A tryptophan sits among the leucines, isoleucines and phenylalanines that line a largely hydrophobic site on the target, an ABC transporter substrate-binding protein from Paenibacillus.

Target sequence: MADYEKEAAEAREKIKQAIGNETVMFLRLSDKEVRYYSKRNYEVLYDDLGLQPPDSIPDPSDSMKVISLEVLPSINPDHIFFLTEDSAVSSEIQNSQLWKNLKAVKNNHVYMLDYGLWFQGPGGPIGQSKIIEETLKISSLIFAK

Starting binder: SSSLLDIFDPETIEKIRKAVKNKDEEEAMKIIEDVLKKGGYSDDAIQLMMMIFSILLNKEINQ

Co-folded model of the target and the binder:
């Protein structure tokens, strides 16, 4: 594959340019707390796509860090990857005014990921790269004149 | 028959284009998500695609 990797690199660069200054946060919700995750856990997405973590909080030195739910509005990321497990607690928080007023929520930029499958699933960096490339091909069809 | 190009037929592409012209990101994303669900991709793959589409559509609509 030389052509595939070149196409994937071009796709990643196009996404990086489109992202601009937008910020992306990976989180789980429980018991009025937020667990947010180090970008090292999502190197393909952060490094290869140029996603920007919120700069109002430090990248965790371990894999993740716990903060109070009340801090989330001051972070106010543009996009949220919501790492799900079966939990009724997250449903209560998602119905709250705090959650609903987040920029990502109002703009419908919340993406649900299965925590167990994403970290440990078969989709590794090569599978993700192919999905990125194919997604950009479809977007080209959508935006063609 | 598992290619993204196989599941986005011309009629569906045109519906999405109309939503984009109308600056209706929510409608465009809903149509895209519905197509991807019918395409049989894993939920995690769909969410990665939706993030990418959201970023690109938002830039297109808000330029």
């Amino acid at each position: 594959m030389a052509d595939y990797e070149k196409e994937a690199a071009e796709a990643r660069e196009k996404i990086k340019q489109a992202i601009g200054n937008e910020t992306v946060m990976f989180l789980r919700l429980s018991d009025k707390e937020v667990r947010y995750y180090s970008k090292r856990n999502y190197e393909v997405l952060y490094d290869d796509l140029g996603l920007q973590p919120p700069d109002s909080i430090p990248d965790p030195s371990d894999s993740m860090k716990v903060i109070s739910l009340e801090v989330l509005p001051s972070i106010n990321p543009d996009h949220i990857f919501f790492l799900t497990e079966d939990s009724a607690v997250s449903s209560e928080i998602q119905n709250s005014q705090l959650w609903k007023n987040l920029k990502a929520v109002k703009n419908n930029h919340v993406y649900m990921l299965d925590y167990g499958l994403w970290f440990q699933g078969p989709g590794g960096p090569i599978g993700q790269s192919k999905i990125i490339e194919e997604t950009l091909k479809i977007s080209s069809l959508i935006f063609a004149k | 028959s598992s290619s993204l190009l196989d599941i986005f037929d011309p009629e569906t592409i045109e519906k999405i284009r109309k939503a984009v012209k109308n600056k209706d990101e929510e409608e465009a994303m809903k149509i895209i998500e519905d197509v991807l669900k019918k395409g049989g991709y894993s939920d995690d793959a769909i969410q990665l695609m939706m993030m990418i589409f959201s970023i690109l559509l938002n830039k297109e609509i808000n330029q």

This 63-residue minibinder lays its third helix across the site, where its Leu48 meets that tryptophan, Trp118. Its N-terminal loop and first helix lean against the target's C-terminal helix. Every structure here, and every verdict on whether a change helps binding, hurts it or leaves it alone, comes from computation rather than measurement.

What does D43N, in the binder's third helix, do? Predicted affinity increases, and this variant becomes the running best. The aspartate has no lasting contact with the target, whereas the asparagine rests against target Leu117. A neutral amide may suit that greasy neighbor better than a charge, though contacts also shift elsewhere.

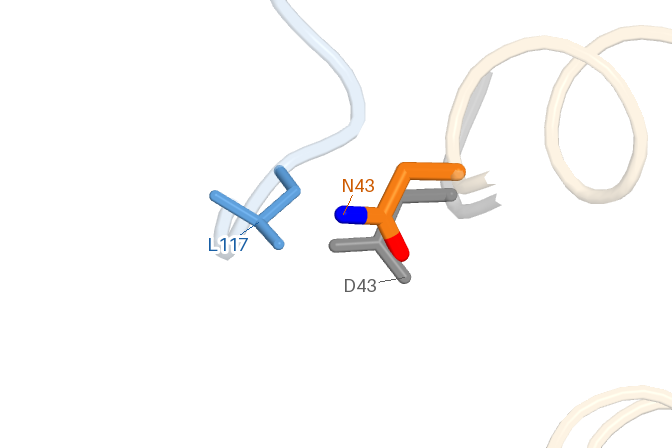
D43N beside target Leu117, with the old binder overlaid on the new pose, the old side chain gray, the new one orange and target residues blue. Here and below, any dashes link polar atoms that lie close in one sampled model; the text follows the consensus of the predictions, so the two can differ.

How does D44Q fare, one position along? Predicted affinity decreases sharply, and the change is dropped. The aspartate lies against target Pro122, while the longer, neutral glutamine reaches Trp118 and Gln120. This exchange does not explain so large a loss.

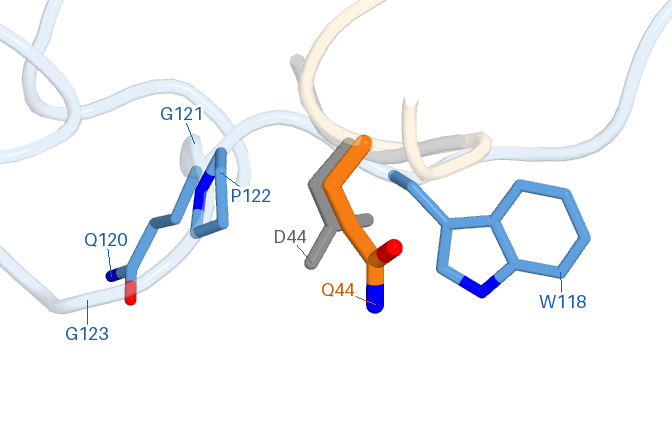
D44Q with target Trp118, Gln120 and Pro122.

What happens with L4P in the N-terminal loop, plus A45M and F53V in the third helix? There is a large decrease in predicted affinity, and no reliable binding arrangement emerges. In the running best, Leu4 touches target Glu134 and Ile138 and hydrogen-bonds to Glu134 through its backbone. Ala45 grazes target Ile131, and Phe53 covers Thr135, Ile138 and Ser139. Proline lacks a backbone NH and valine offers less surface, but no single change can be blamed.

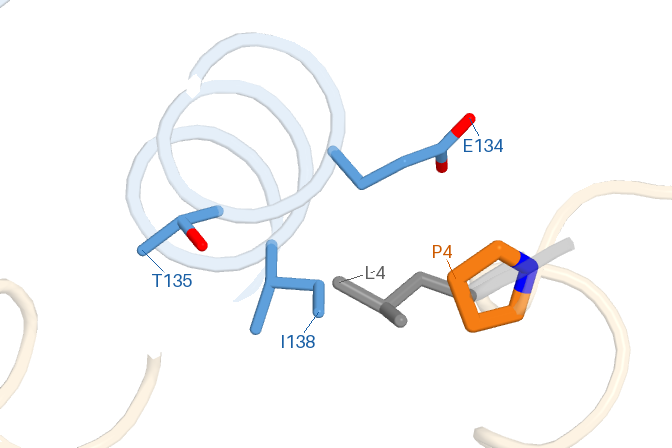
L4P with target Glu134, Thr135 and Ile138.

What about E60I, near the end of the third helix? Predicted affinity decreases steeply, and the binder cannot be placed with confidence. The glutamate lies against target Phe143. Isoleucine might seem a natural partner for that ring, and the contacts leave the loss unexplained.

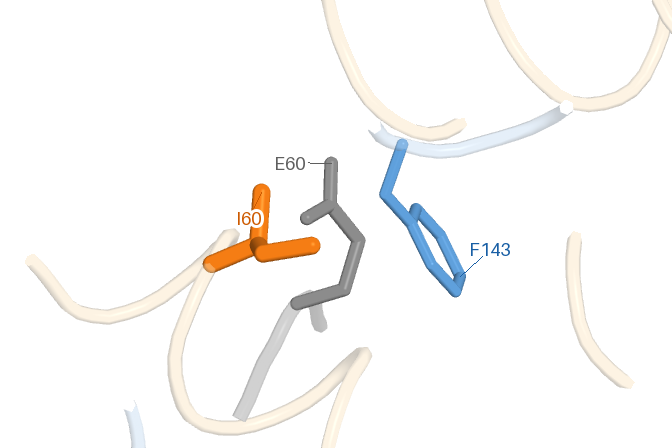
E60I with target Phe143.

How do D44Q, M51V and F53L behave together in the third helix? They increase predicted affinity and give the new running best. Gln44 now meets target Ile126 instead of Pro122. Val51 keeps the methionine's contacts with target Phe26, Leu45 and Phe81, and trades Leu113 for Leu49 and Trp118. Leu53 retains target Thr135 and Ser139 but lets go of Ile138. Smaller hydrophobic side chains may let the helix seat better. Credit belongs to the set, which includes a change that is costly alone.

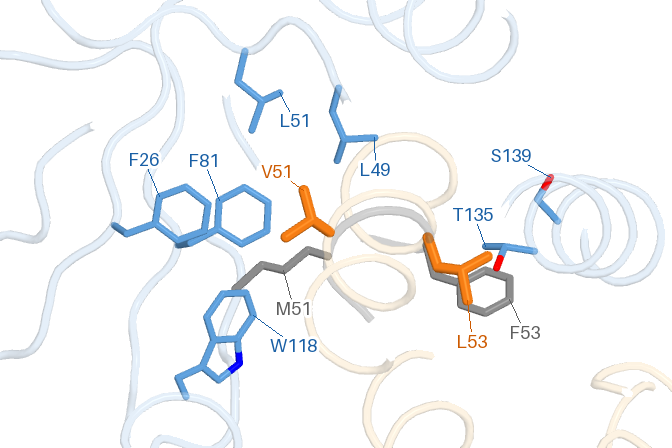
M51V and F53L with target Phe26, Leu49, Phe81, Trp118, Thr135 and Ser139.

What follows from R17L in the first helix, with I46Y and N62L in the third? A large decrease in predicted affinity follows, with no dependable model of the complex. Beforehand, Arg17 touches target Ile142, Ile46 touches Leu117, and Asn62 only brushes Asn108. Tyrosine could crowd the space by target Leu117, but the other changes may equally be responsible.

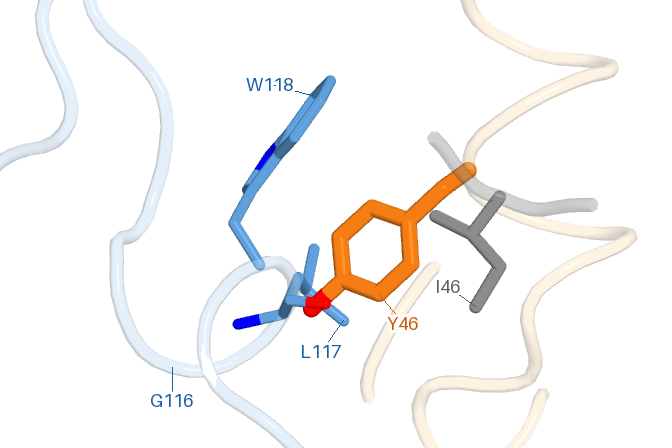
I46Y with target Gly116, Leu117 and Trp118, the variant overlaid on the earlier pose.

Does V20I, in the first helix, make a difference? Predicted affinity holds about level, so the running best stays. Valine just reaches target Ile142, while isoleucine settles against both Ile142 and Phe143. Hydrogen bonds come and go elsewhere, and the added hydrophobic contact brings no net benefit.

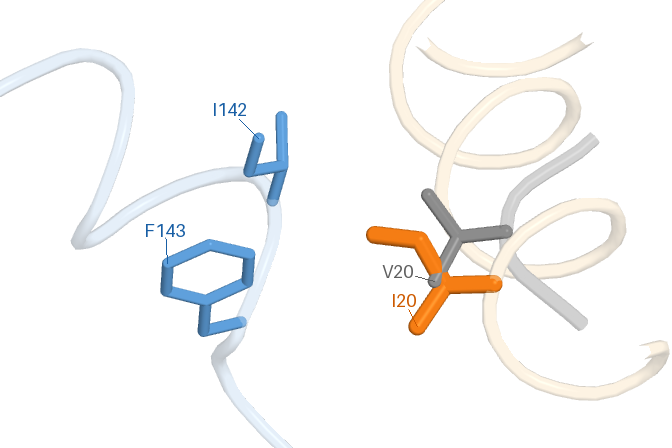
V20I with target Ile142 and Phe143.

What comes of I13F in the first helix, with N43F and L56Q in the third? Predicted affinity decreases greatly, and the binding geometry becomes uncertain. In the running best, Ile13 meets target Leu141, Asn43 meets Gln120, and Leu56 lies against Lys14 and Phe143. Either the bulky new rings or the polar glutamine could be at fault.

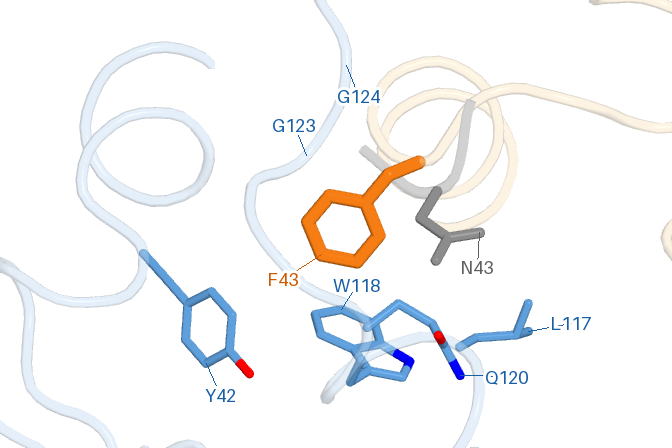
N43F with target Tyr42, Leu117, Trp118 and Gln120, the variant overlaid on the earlier pose.

How about S42A, in the loop before the third helix, with I52M and N58K within that helix? Predicted affinity is essentially unchanged, and the set is not kept. Serine's contact with target Gly124 fades to alanine's light touch on Gly124 and Ile126. Met52 keeps target Leu49, Ile132 and Thr135 and adds Leu136. Lys58 preserves the hydrogen bond to the backbone of target Asn108 and adds one to that of Val110. Gains and losses may be cancelling.

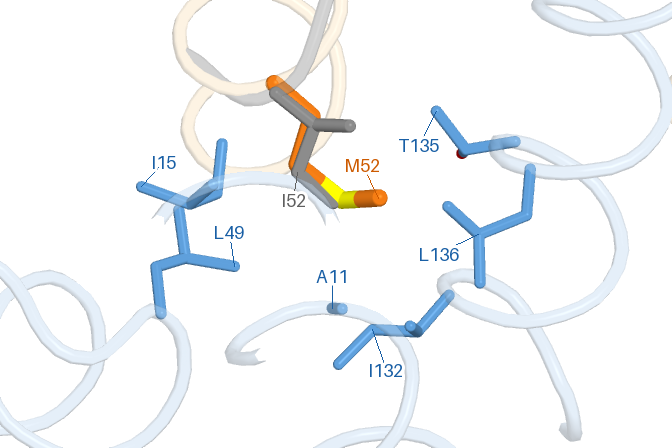
I52M with target Leu49, Ile132, Thr135 and Leu136.

And S42A by itself? Alone, it decreases predicted affinity heavily, leaving no trustworthy placement. Ser42 sits against target Gly124, and its hydroxyl may steady the start of the binder's third helix. If so, the accompanying changes in the previous variant make up for its removal.

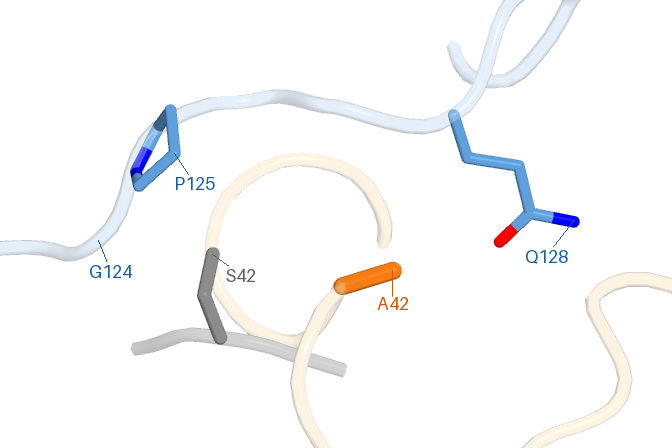
S42A with target Gly124, Pro125 and Gln128, the variant overlaid on the earlier pose.

What is the effect of S3D in the N-terminal loop, R17K and I52L? Predicted affinity decreases, and the running best stands. Ser3 only skims target Gln128 and Glu134, whereas Asp3 brings a negative charge close to Glu134. Lys17 still touches target Ile142. Leu52 keeps target Thr135 but swaps Leu49 and Ile132 for Ile15. Repulsion and altered packing are both plausible causes.

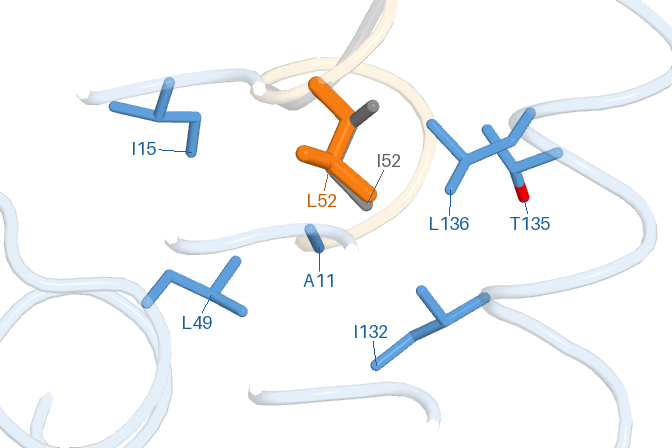
I52L with target Ile15, Leu49, Ile132 and Thr135.

Where does Q47F, in the third helix, lead? Predicted affinity stays much the same, and glutamine is retained. The glutamine touches target Trp118 and hydrogen-bonds to the backbone of Leu117. Phenylalanine gives up that bond but contacts target Phe26, Tyr42, Leu83, Leu113, Leu117 and Trp118. Binder Glu33 also loses its hold on the target, so wider hydrophobic burial may merely offset lost polar interactions.

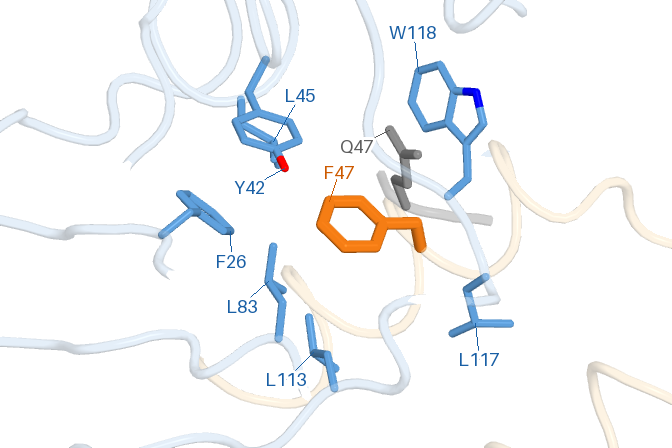
Q47F with target Phe26, Tyr42, Leu83, Leu113, Leu117 and Trp118.

What does F8L do in the N-terminal loop? It causes a large decrease in predicted affinity and is discarded. The phenylalanine ring rests on target Ile138, while leucine scarcely reaches Ile138 or Leu141. The ring's size probably helps anchor this loop.

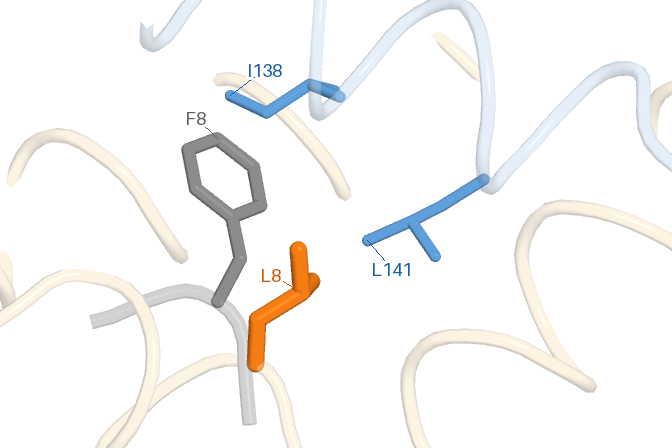
F8L with target Ile138 and Leu141.

How does I13V fare in the first helix? Predicted affinity hardly moves, and isoleucine stays. The shorter valine nearly loses touch with target Leu141, which suggests that close packing there is dispensable, although new contacts from binder Leu4 and Tyr41 may compensate.

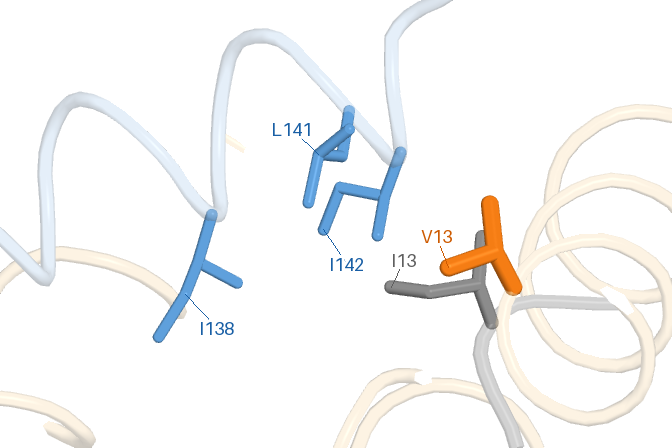
I13V with target Ile138, Leu141 and Ile142.

What about R17F, further along that helix? The decrease in predicted affinity is large, and the change is rejected. Arginine lies along target Ile142, but phenylalanine finds no stable partner. The binder shifts, with its Leu4 leaving target Glu134 and its Phe8 leaving Ile138. A long, flexible side chain seems to fit this edge better than a rigid ring.

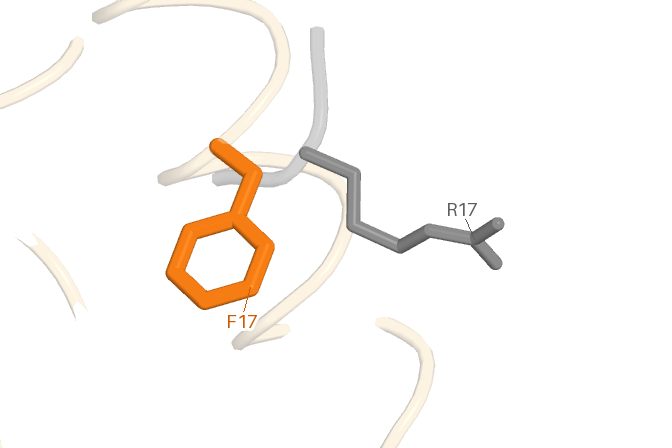
R17F, with the old binder overlaid on the new pose.

What happens with K59A, late in the third helix? Predicted affinity increases, making this the running best. Lysine and alanine both touch target Ala18, and binder Leu5 gains contact with target Lys137. The contacts say little about the gain, but alanine favors helices and may make the same contact without restraining a long, charged side chain.

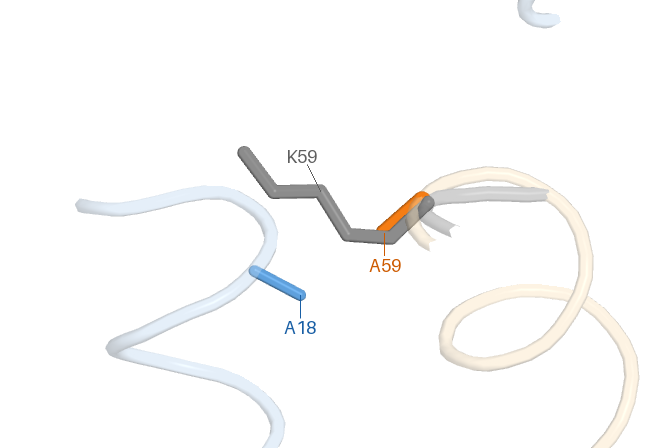
K59A with target Ala18.

The best design overall carries D43N, D44Q, M51V, F53L and K59A. Its predicted affinity is far above that of the starting binder, and its interface is modelled with confidence.

Final binder: SSSLLDIFDPETIEKIRKAVKNKDEEEAMKIIEDVLKKGGYSNQAIQLMMVILSILLNAEINQ

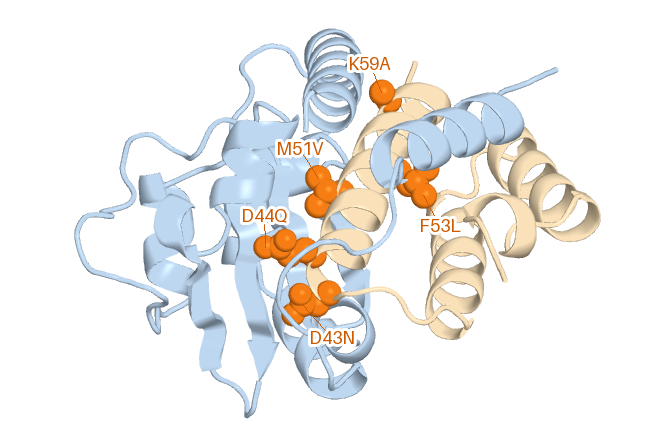
The final complex, with the target pale blue, the binder pale orange and the changed side chains as orange spheres.

The predictions favor a third helix with an aliphatic face. Binder Leu48, Val51, Ile52 and Ile55 cover the target surface formed by Ile15, Phe26, Leu45, Leu49, Phe81, Trp118 and Ile132, while Leu53 meets Thr135 and Ser139. Near the target's Trp118 and the loop after it, they favor small or neutral polar side chains: the binder's Ser42, Asn43 and Gln47 all hydrogen-bond to the target there. Along the target's C-terminal helix, they favor the binder's aromatic Phe8 against Ile138, long Arg17 against Ile142 and Glu60 against Phe143. Alanine is preferred to lysine at binder position 59, facing target Ala18.

They disfavor F8L, R17F and E60I, as well as S42A or D44Q made alone, and less certainly a negative charge near target Glu134. Extra hydrophobic contact at binder positions 20 and 47 brings no predicted gain.